Interviewer: The target is an MBL fold metallo-hydrolase from Spirochaetota, possibly just one domain of it: MLARPGAGCYNRPMIQSLSVGPIGANTYIVDQTDGPLLVFDPGAEANRILPLILTAIKRGHQDSVLLVCTHGHLDHTGGLPELTASLRDHGIKHQICVHADDVAYFGAESVRTNQRLFDSIQASAFFDRLQAVIPAPDLLLQHDSLLPGTDVRVLHTPGHSPGSCCFLIEHGRTLISGDTLFKGGRGRTDSFDASEDSLLRSIRERLCNLPESTRVLPGHGGETTIGKERRHYL

The starting binder is a nanobody, numbered sequentially along its chain: QVQLQESGGGLVQPGGSLRLSCAASGFDFSSYVMRWYRQAPGEEREFVAFIFWSGDIINYADSVKGRFTISRDNGKNTLYLQMNSLKPEDTAVYFCVADPMPMPASWGQGTQVTVSS

Where do they meet?

Designer: The target offers a helical patch around F118 to R129, plus loops bearing I23, F182, R188 and H220. The binder's CDR2 lies against the patch, while its CDR3 reaches the loops. All structures and binding outcomes here are model predictions, not experimental findings.

Interviewer: Each trial alters the best design so far, the incumbent. Is binding better after F50D/M101Y, or not?

Designer: It's predicted to be far worse. Originally, F50 in CDR2 rests against the target's A123, and M101 in CDR3 against its I23. The variant has no reliable placement. Burying a charge at 50 may be costly, but either substitution could be responsible.

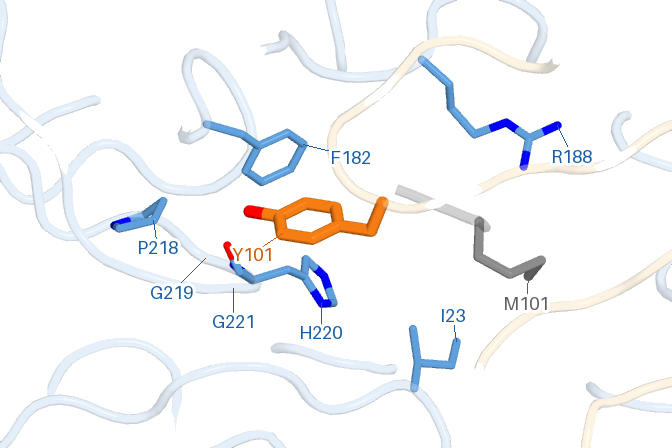
M101Y overlaid on the earlier pose near I23, F182 and R188, with the old side chain gray, the new one orange and target residues blue. Throughout, dashed lines are the polar contacts of just the one model drawn; the text follows the consensus of the predictions, so the two can differ.

Interviewer: Is the F52P/P104I variant a stronger binder than the incumbent?

Designer: No, it's modelled as about equivalent, so the incumbent stays. Proline at 52 keeps the target's F126 but loses its P22, while isoleucine at 104 adds the target's D190 to R188. The binder's V33 and F50 also pick up F126, so gains may offset losses.

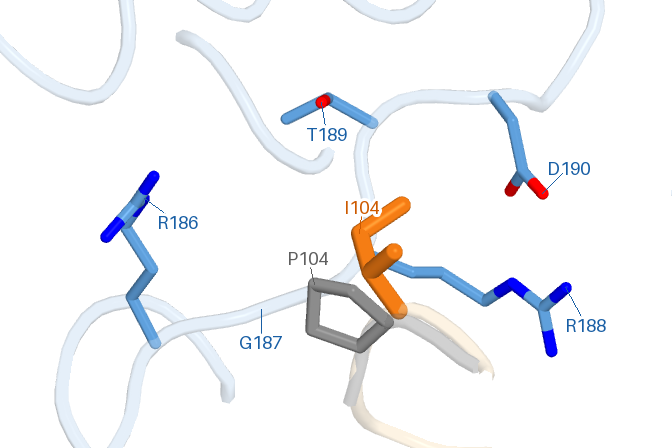
P104I beside the target's R186, R188 and D190.

Interviewer: Could R35N/P104A boost affinity?

Designer: No, the prediction is reduced binding. R35, in CDR1, hydrogen-bonds to the backbone of the target's I121 and Q122, whereas the shorter asparagine finds no lasting partner. Alanine at 104 only grazes the target's R186 and R188, where proline sat against R188. Both losses could matter.

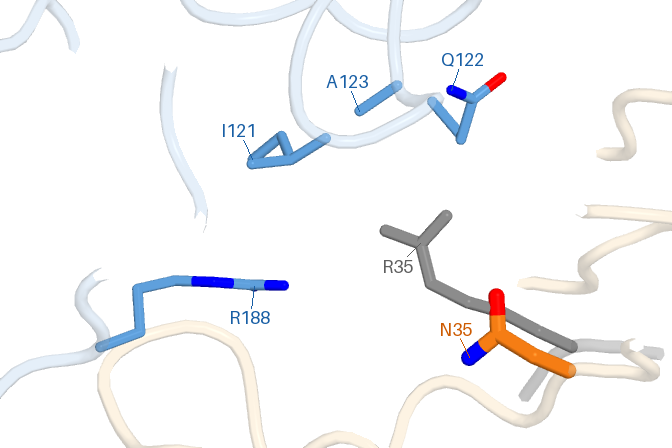
R35N with the target's I121, Q122 and R188.

Interviewer: What is the expected outcome of D99H?

Designer: Greatly diminished binding is expected. D99, in CDR3, forms a salt bridge with the target's R188. Histidine removes the negative charge, and no convincing complex emerges. As the only substitution, it suggests this charge pair is an anchor.

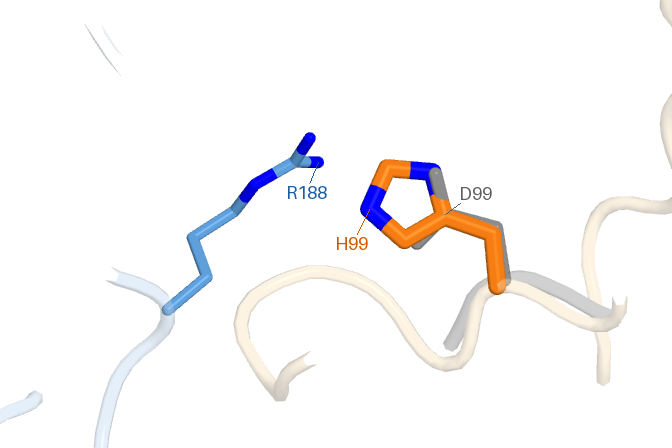
D99H beside the target's R188.

Interviewer: Does F52L/M101D make binding better?

Designer: It's computed to be much worse, with no dependable pose. The binder gives up a ring against the target's P22 and F126, and puts a charge where methionine met the target's I23. Aspartate seems ill suited to that greasy surface, though its effect isn't isolated.

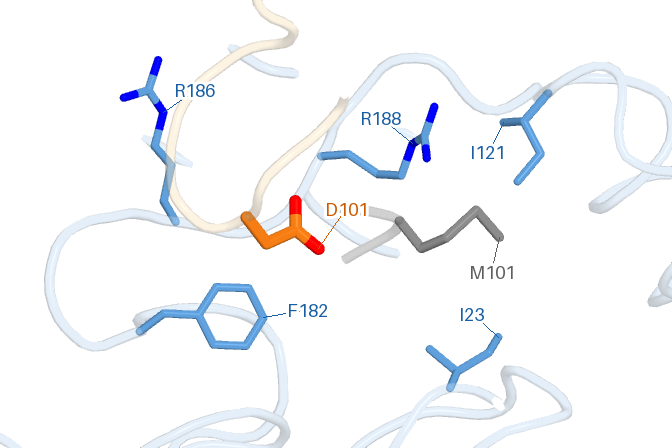
M101D overlaid on the earlier pose near the target's I23, I121 and R188.

Interviewer: Is W53R/P102S stronger than the incumbent?

Designer: No, weaker in the prediction. Arginine at 53 keeps the target's I23 and trades tryptophan's packing on P22 for a backbone hydrogen bond. Serine at 102 retains proline's contacts with the target's F182, H220 and R188. The contacts hardly explain the drop; lost nonpolar surface or rigidity might.

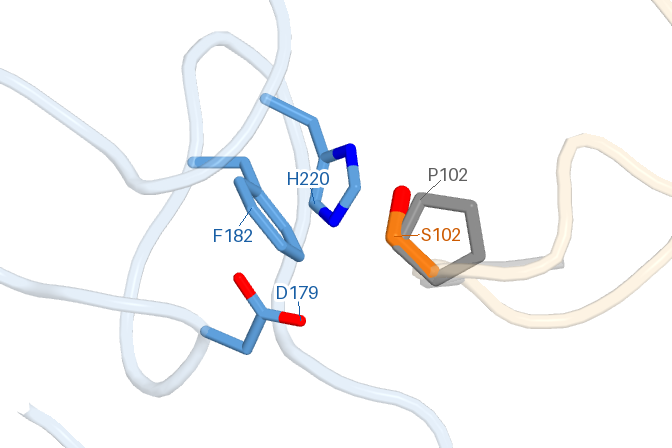
P102S among the target's D179, F182 and H220.

Interviewer: Could R35N/M103Y strengthen binding?

Designer: No, it likely reduces modelled binding sharply. The binder loses the arginine that holds the target's backbone, and a stiff ring replaces the flexible methionine against the target's F182. No trustworthy pose remains to separate the effects.

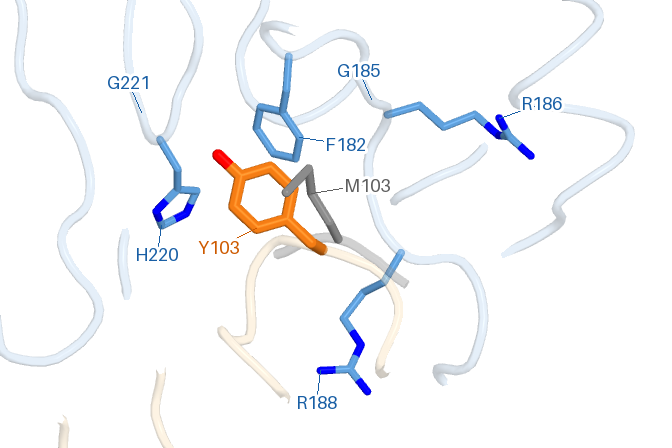
M103Y near the target's F182, G185 and R186.

Interviewer: What should we expect from M101F/P102F?

Designer: Improved binding is predicted, and this becomes the incumbent. Where methionine packed only against the target's I23, F101 also reaches F118, I121, A123 and F126, keeping the backbone hydrogen bond to R188. F102 has the same partners as proline, and the binder's W53 lets go of the target's P22. Filling the hydrophobic pocket at 101 is a plausible cause, though the substitutions arrive together.

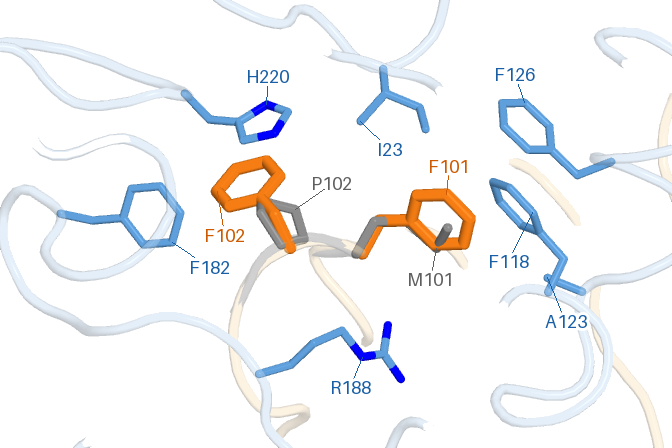
M101F/P102F among the target's I23, F118, F126, F182 and H220.

Interviewer: Is binding better after R35Q/F102Y?

Designer: It's worse, by the prediction. Glutamine doesn't sustain arginine's bonds to the target's backbone, while tyrosine keeps phenylalanine's contacts. The binder's W53 regains the target's P22, but its Y37 and N59 lose hydrogen bonds to Q122, S124 and A125. That suggests a loosened hold around the helical patch.

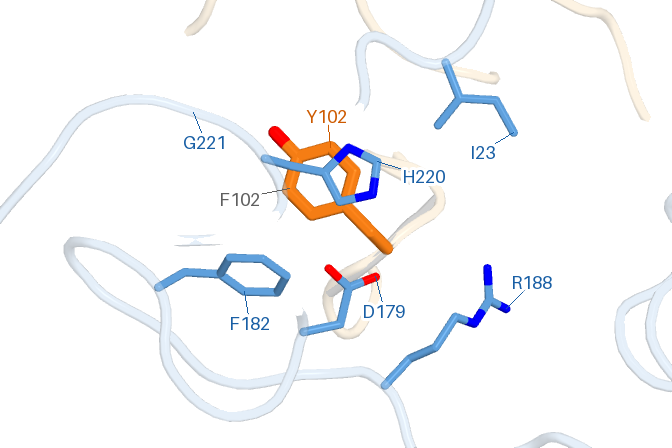
F102Y near the target's D179, F182 and H220.

Interviewer: Is the F50K/M103Q variant a stronger binder?

Designer: No, it's modelled as far weaker and lacks a credible pose. Lysine brings a charge beside the target's A123, and glutamine puts a polar group where methionine lay against the target's F182 and G185. Either could spoil nonpolar packing.

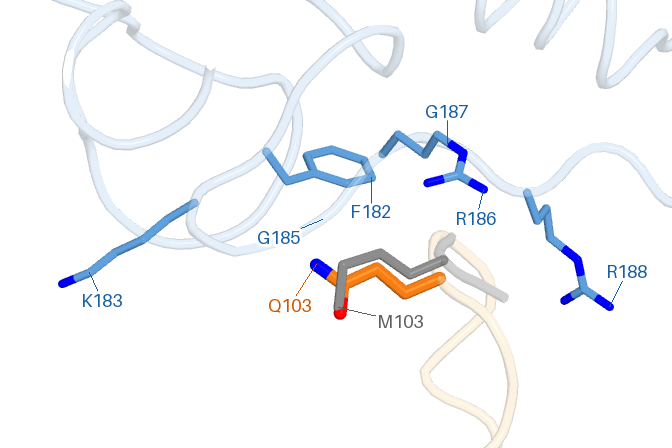
M103Q beside the target's F182, G185 and R186.

Interviewer: Could R35W raise affinity?

Designer: No, predicted binding falls steeply, and the binder's placement becomes uncertain. Arginine sits near the target's like-charged R188, yet this substitution alone is very damaging. Its reach and hydrogen bonds to the target's I121 and Q122 apparently outweigh any repulsion, and tryptophan's bulk may add crowding.

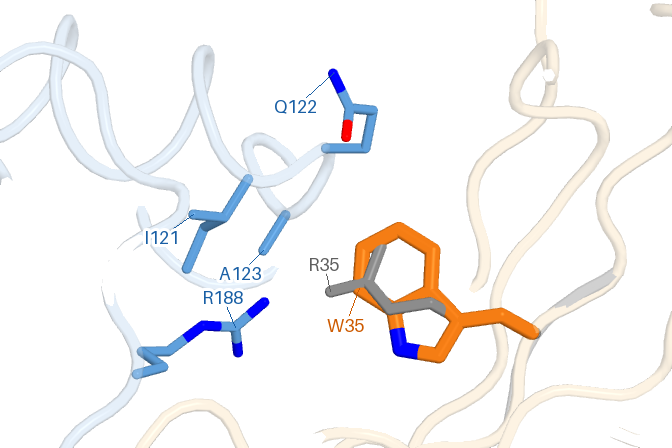
R35W overlaid on the earlier pose near the target's I121, Q122 and R188.

Interviewer: What is the expected outcome of I57V/F102M?

Designer: Probably diminished binding, in the model. Valine in CDR2 still meets the target's A125, F126 and R129, and methionine still meets its F182 and H220. Unchanged partners leave the loss unexplained, although smaller side chains may fit less snugly.

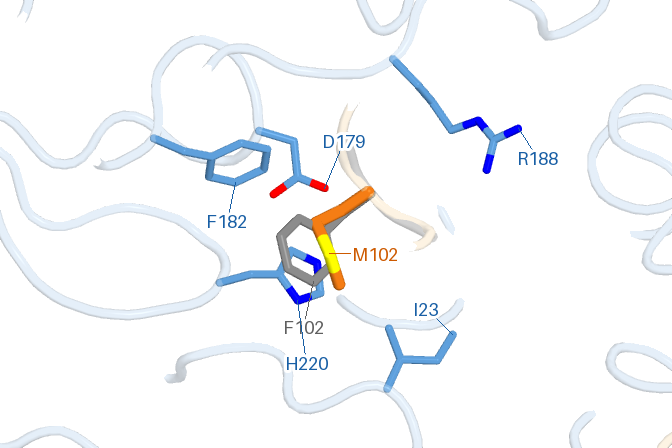
F102M near the target's F182, R188 and H220.

Interviewer: Is binding better after F101M/M103R, or not?

Designer: It's predicted to be worse. Back as methionine, 101 keeps the target's I23 but loses F118, I121, A123 and F126. Arginine at 103 keeps the target's F182 and swaps G185 for a hydrogen bond to K183's backbone. The binder's N59 also loses its bond to the target's A125. This fits the pocket preferring a ring, without proving it.

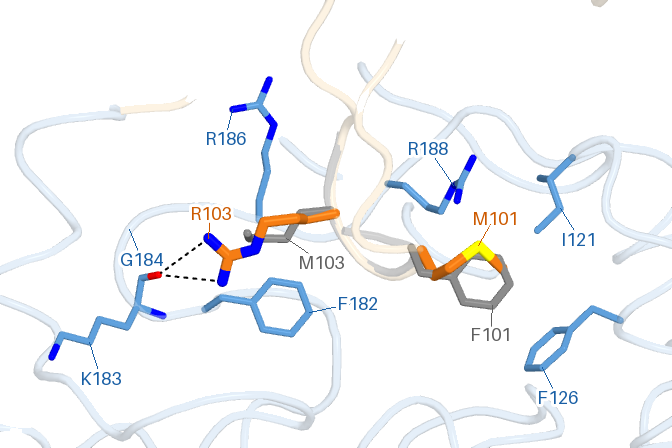
F101M/M103R with the target's I121, F126, F182 and K183.

Interviewer: Is F101W/F102H stronger than the incumbent?

Designer: Yes, it's computed to be stronger, and takes over as the incumbent. Both residues keep their predecessors' target partners, while the binder's F52 slips off the target's P22, so the contacts offer no clear explanation. Tryptophan may fill the pocket more fully, or histidine may suit the partly polar surroundings of the target's H220.

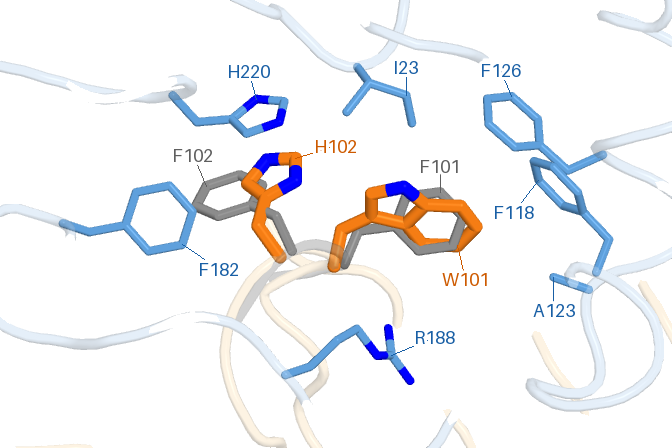
F101W/F102H among the target's I23, F118, F126, F182 and H220.

Interviewer: Could D56L/P104I boost binding?

Designer: No, a large loss is predicted, with no reliable pose. Leucine cannot make the salt bridge from CDR2 to the target's R129, and isoleucine replaces the proline against the target's R186 and R188. P104I was tolerated alongside F52P, which points to D56L, though the background differs.

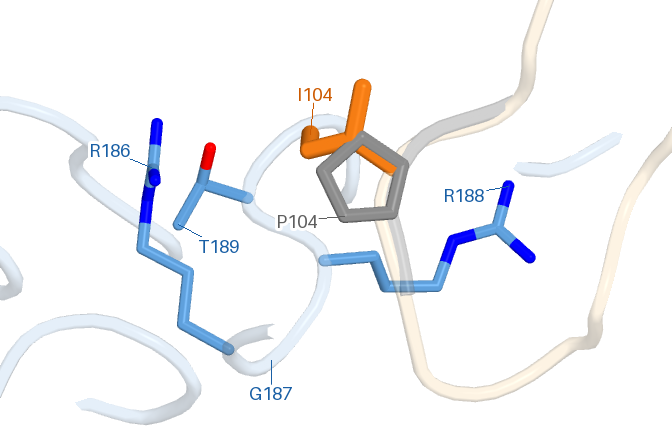
P104I beside the target's R186, G187 and R188.

Interviewer: What is expected of F50A?

Designer: Improved binding is the prediction, making this the new incumbent. Alanine gives up the target's A123 and only brushes Q122. However, the binder's F52 now meets A123, W53 reaches F126, and D56 adds a backbone hydrogen bond to R129. Removing the ring seems to let CDR2 settle closer. Aspartate and lysine also removed it, but brought charge and a second substitution.

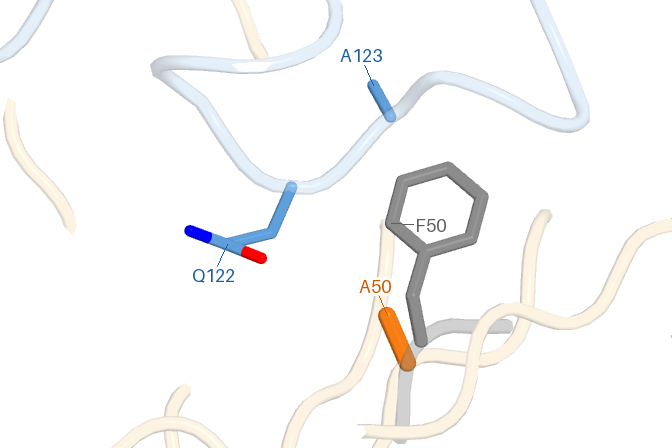
F50A beside the target's Q122 and A123.

Interviewer: Is binding better after R35Q/M103D?

Designer: It's modelled as far worse, and no convincing complex forms. The binder again loses arginine's hold on the target's backbone, while a charge replaces methionine against the target's F182 and G185. Both may contribute.

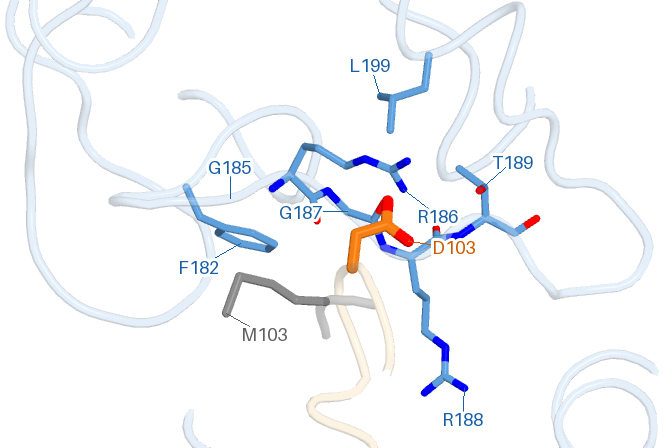
M103D overlaid on the earlier pose near the target's F182, G185 and R186.

Interviewer: Which design comes out best overall?

Designer: The one carrying F50A/M101W/P102H, with a confidently modelled interface and predicted binding far better than the start: QVQLQESGGGLVQPGGSLRLSCAASGFDFSSYVMRWYRQAPGEEREFVAAIFWSGDIINYADSVKGRFTISRDNGKNTLYLQMNSLKPEDTAVYFCVADPWHMPASWGQGTQVTVSS

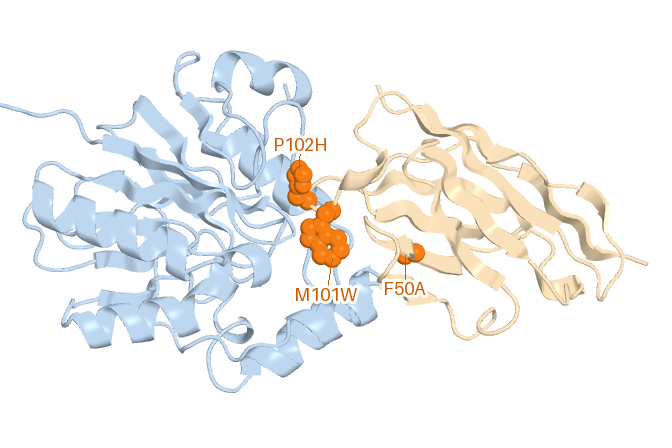
The final complex, with the target pale blue, the binder pale orange and side chains differing from the start as orange spheres.

Interviewer: What does this target want from a binder?

Designer: The predictions favor a large aromatic at binder position 101, filling the pocket of the target's I23, F118, I121, A123 and F126. Histidine or phenylalanine at 102 accompanies the gains, lying against the target's F182 and H220, and the backbone at both positions bonds to R188. They favor a small, uncharged residue at 50, with hydrophobic F52, W53 and I57 gathered around the target's F126.

They also favor keeping three charged binder residues: R35 for the target's I121 and Q122 backbone, D99 for its R188 and, less directly shown, D56 for its R129. Replacing those looks best avoided, as do charge at 50 or 101 and polar replacements for M103, though the evidence at these last three positions comes from paired substitutions.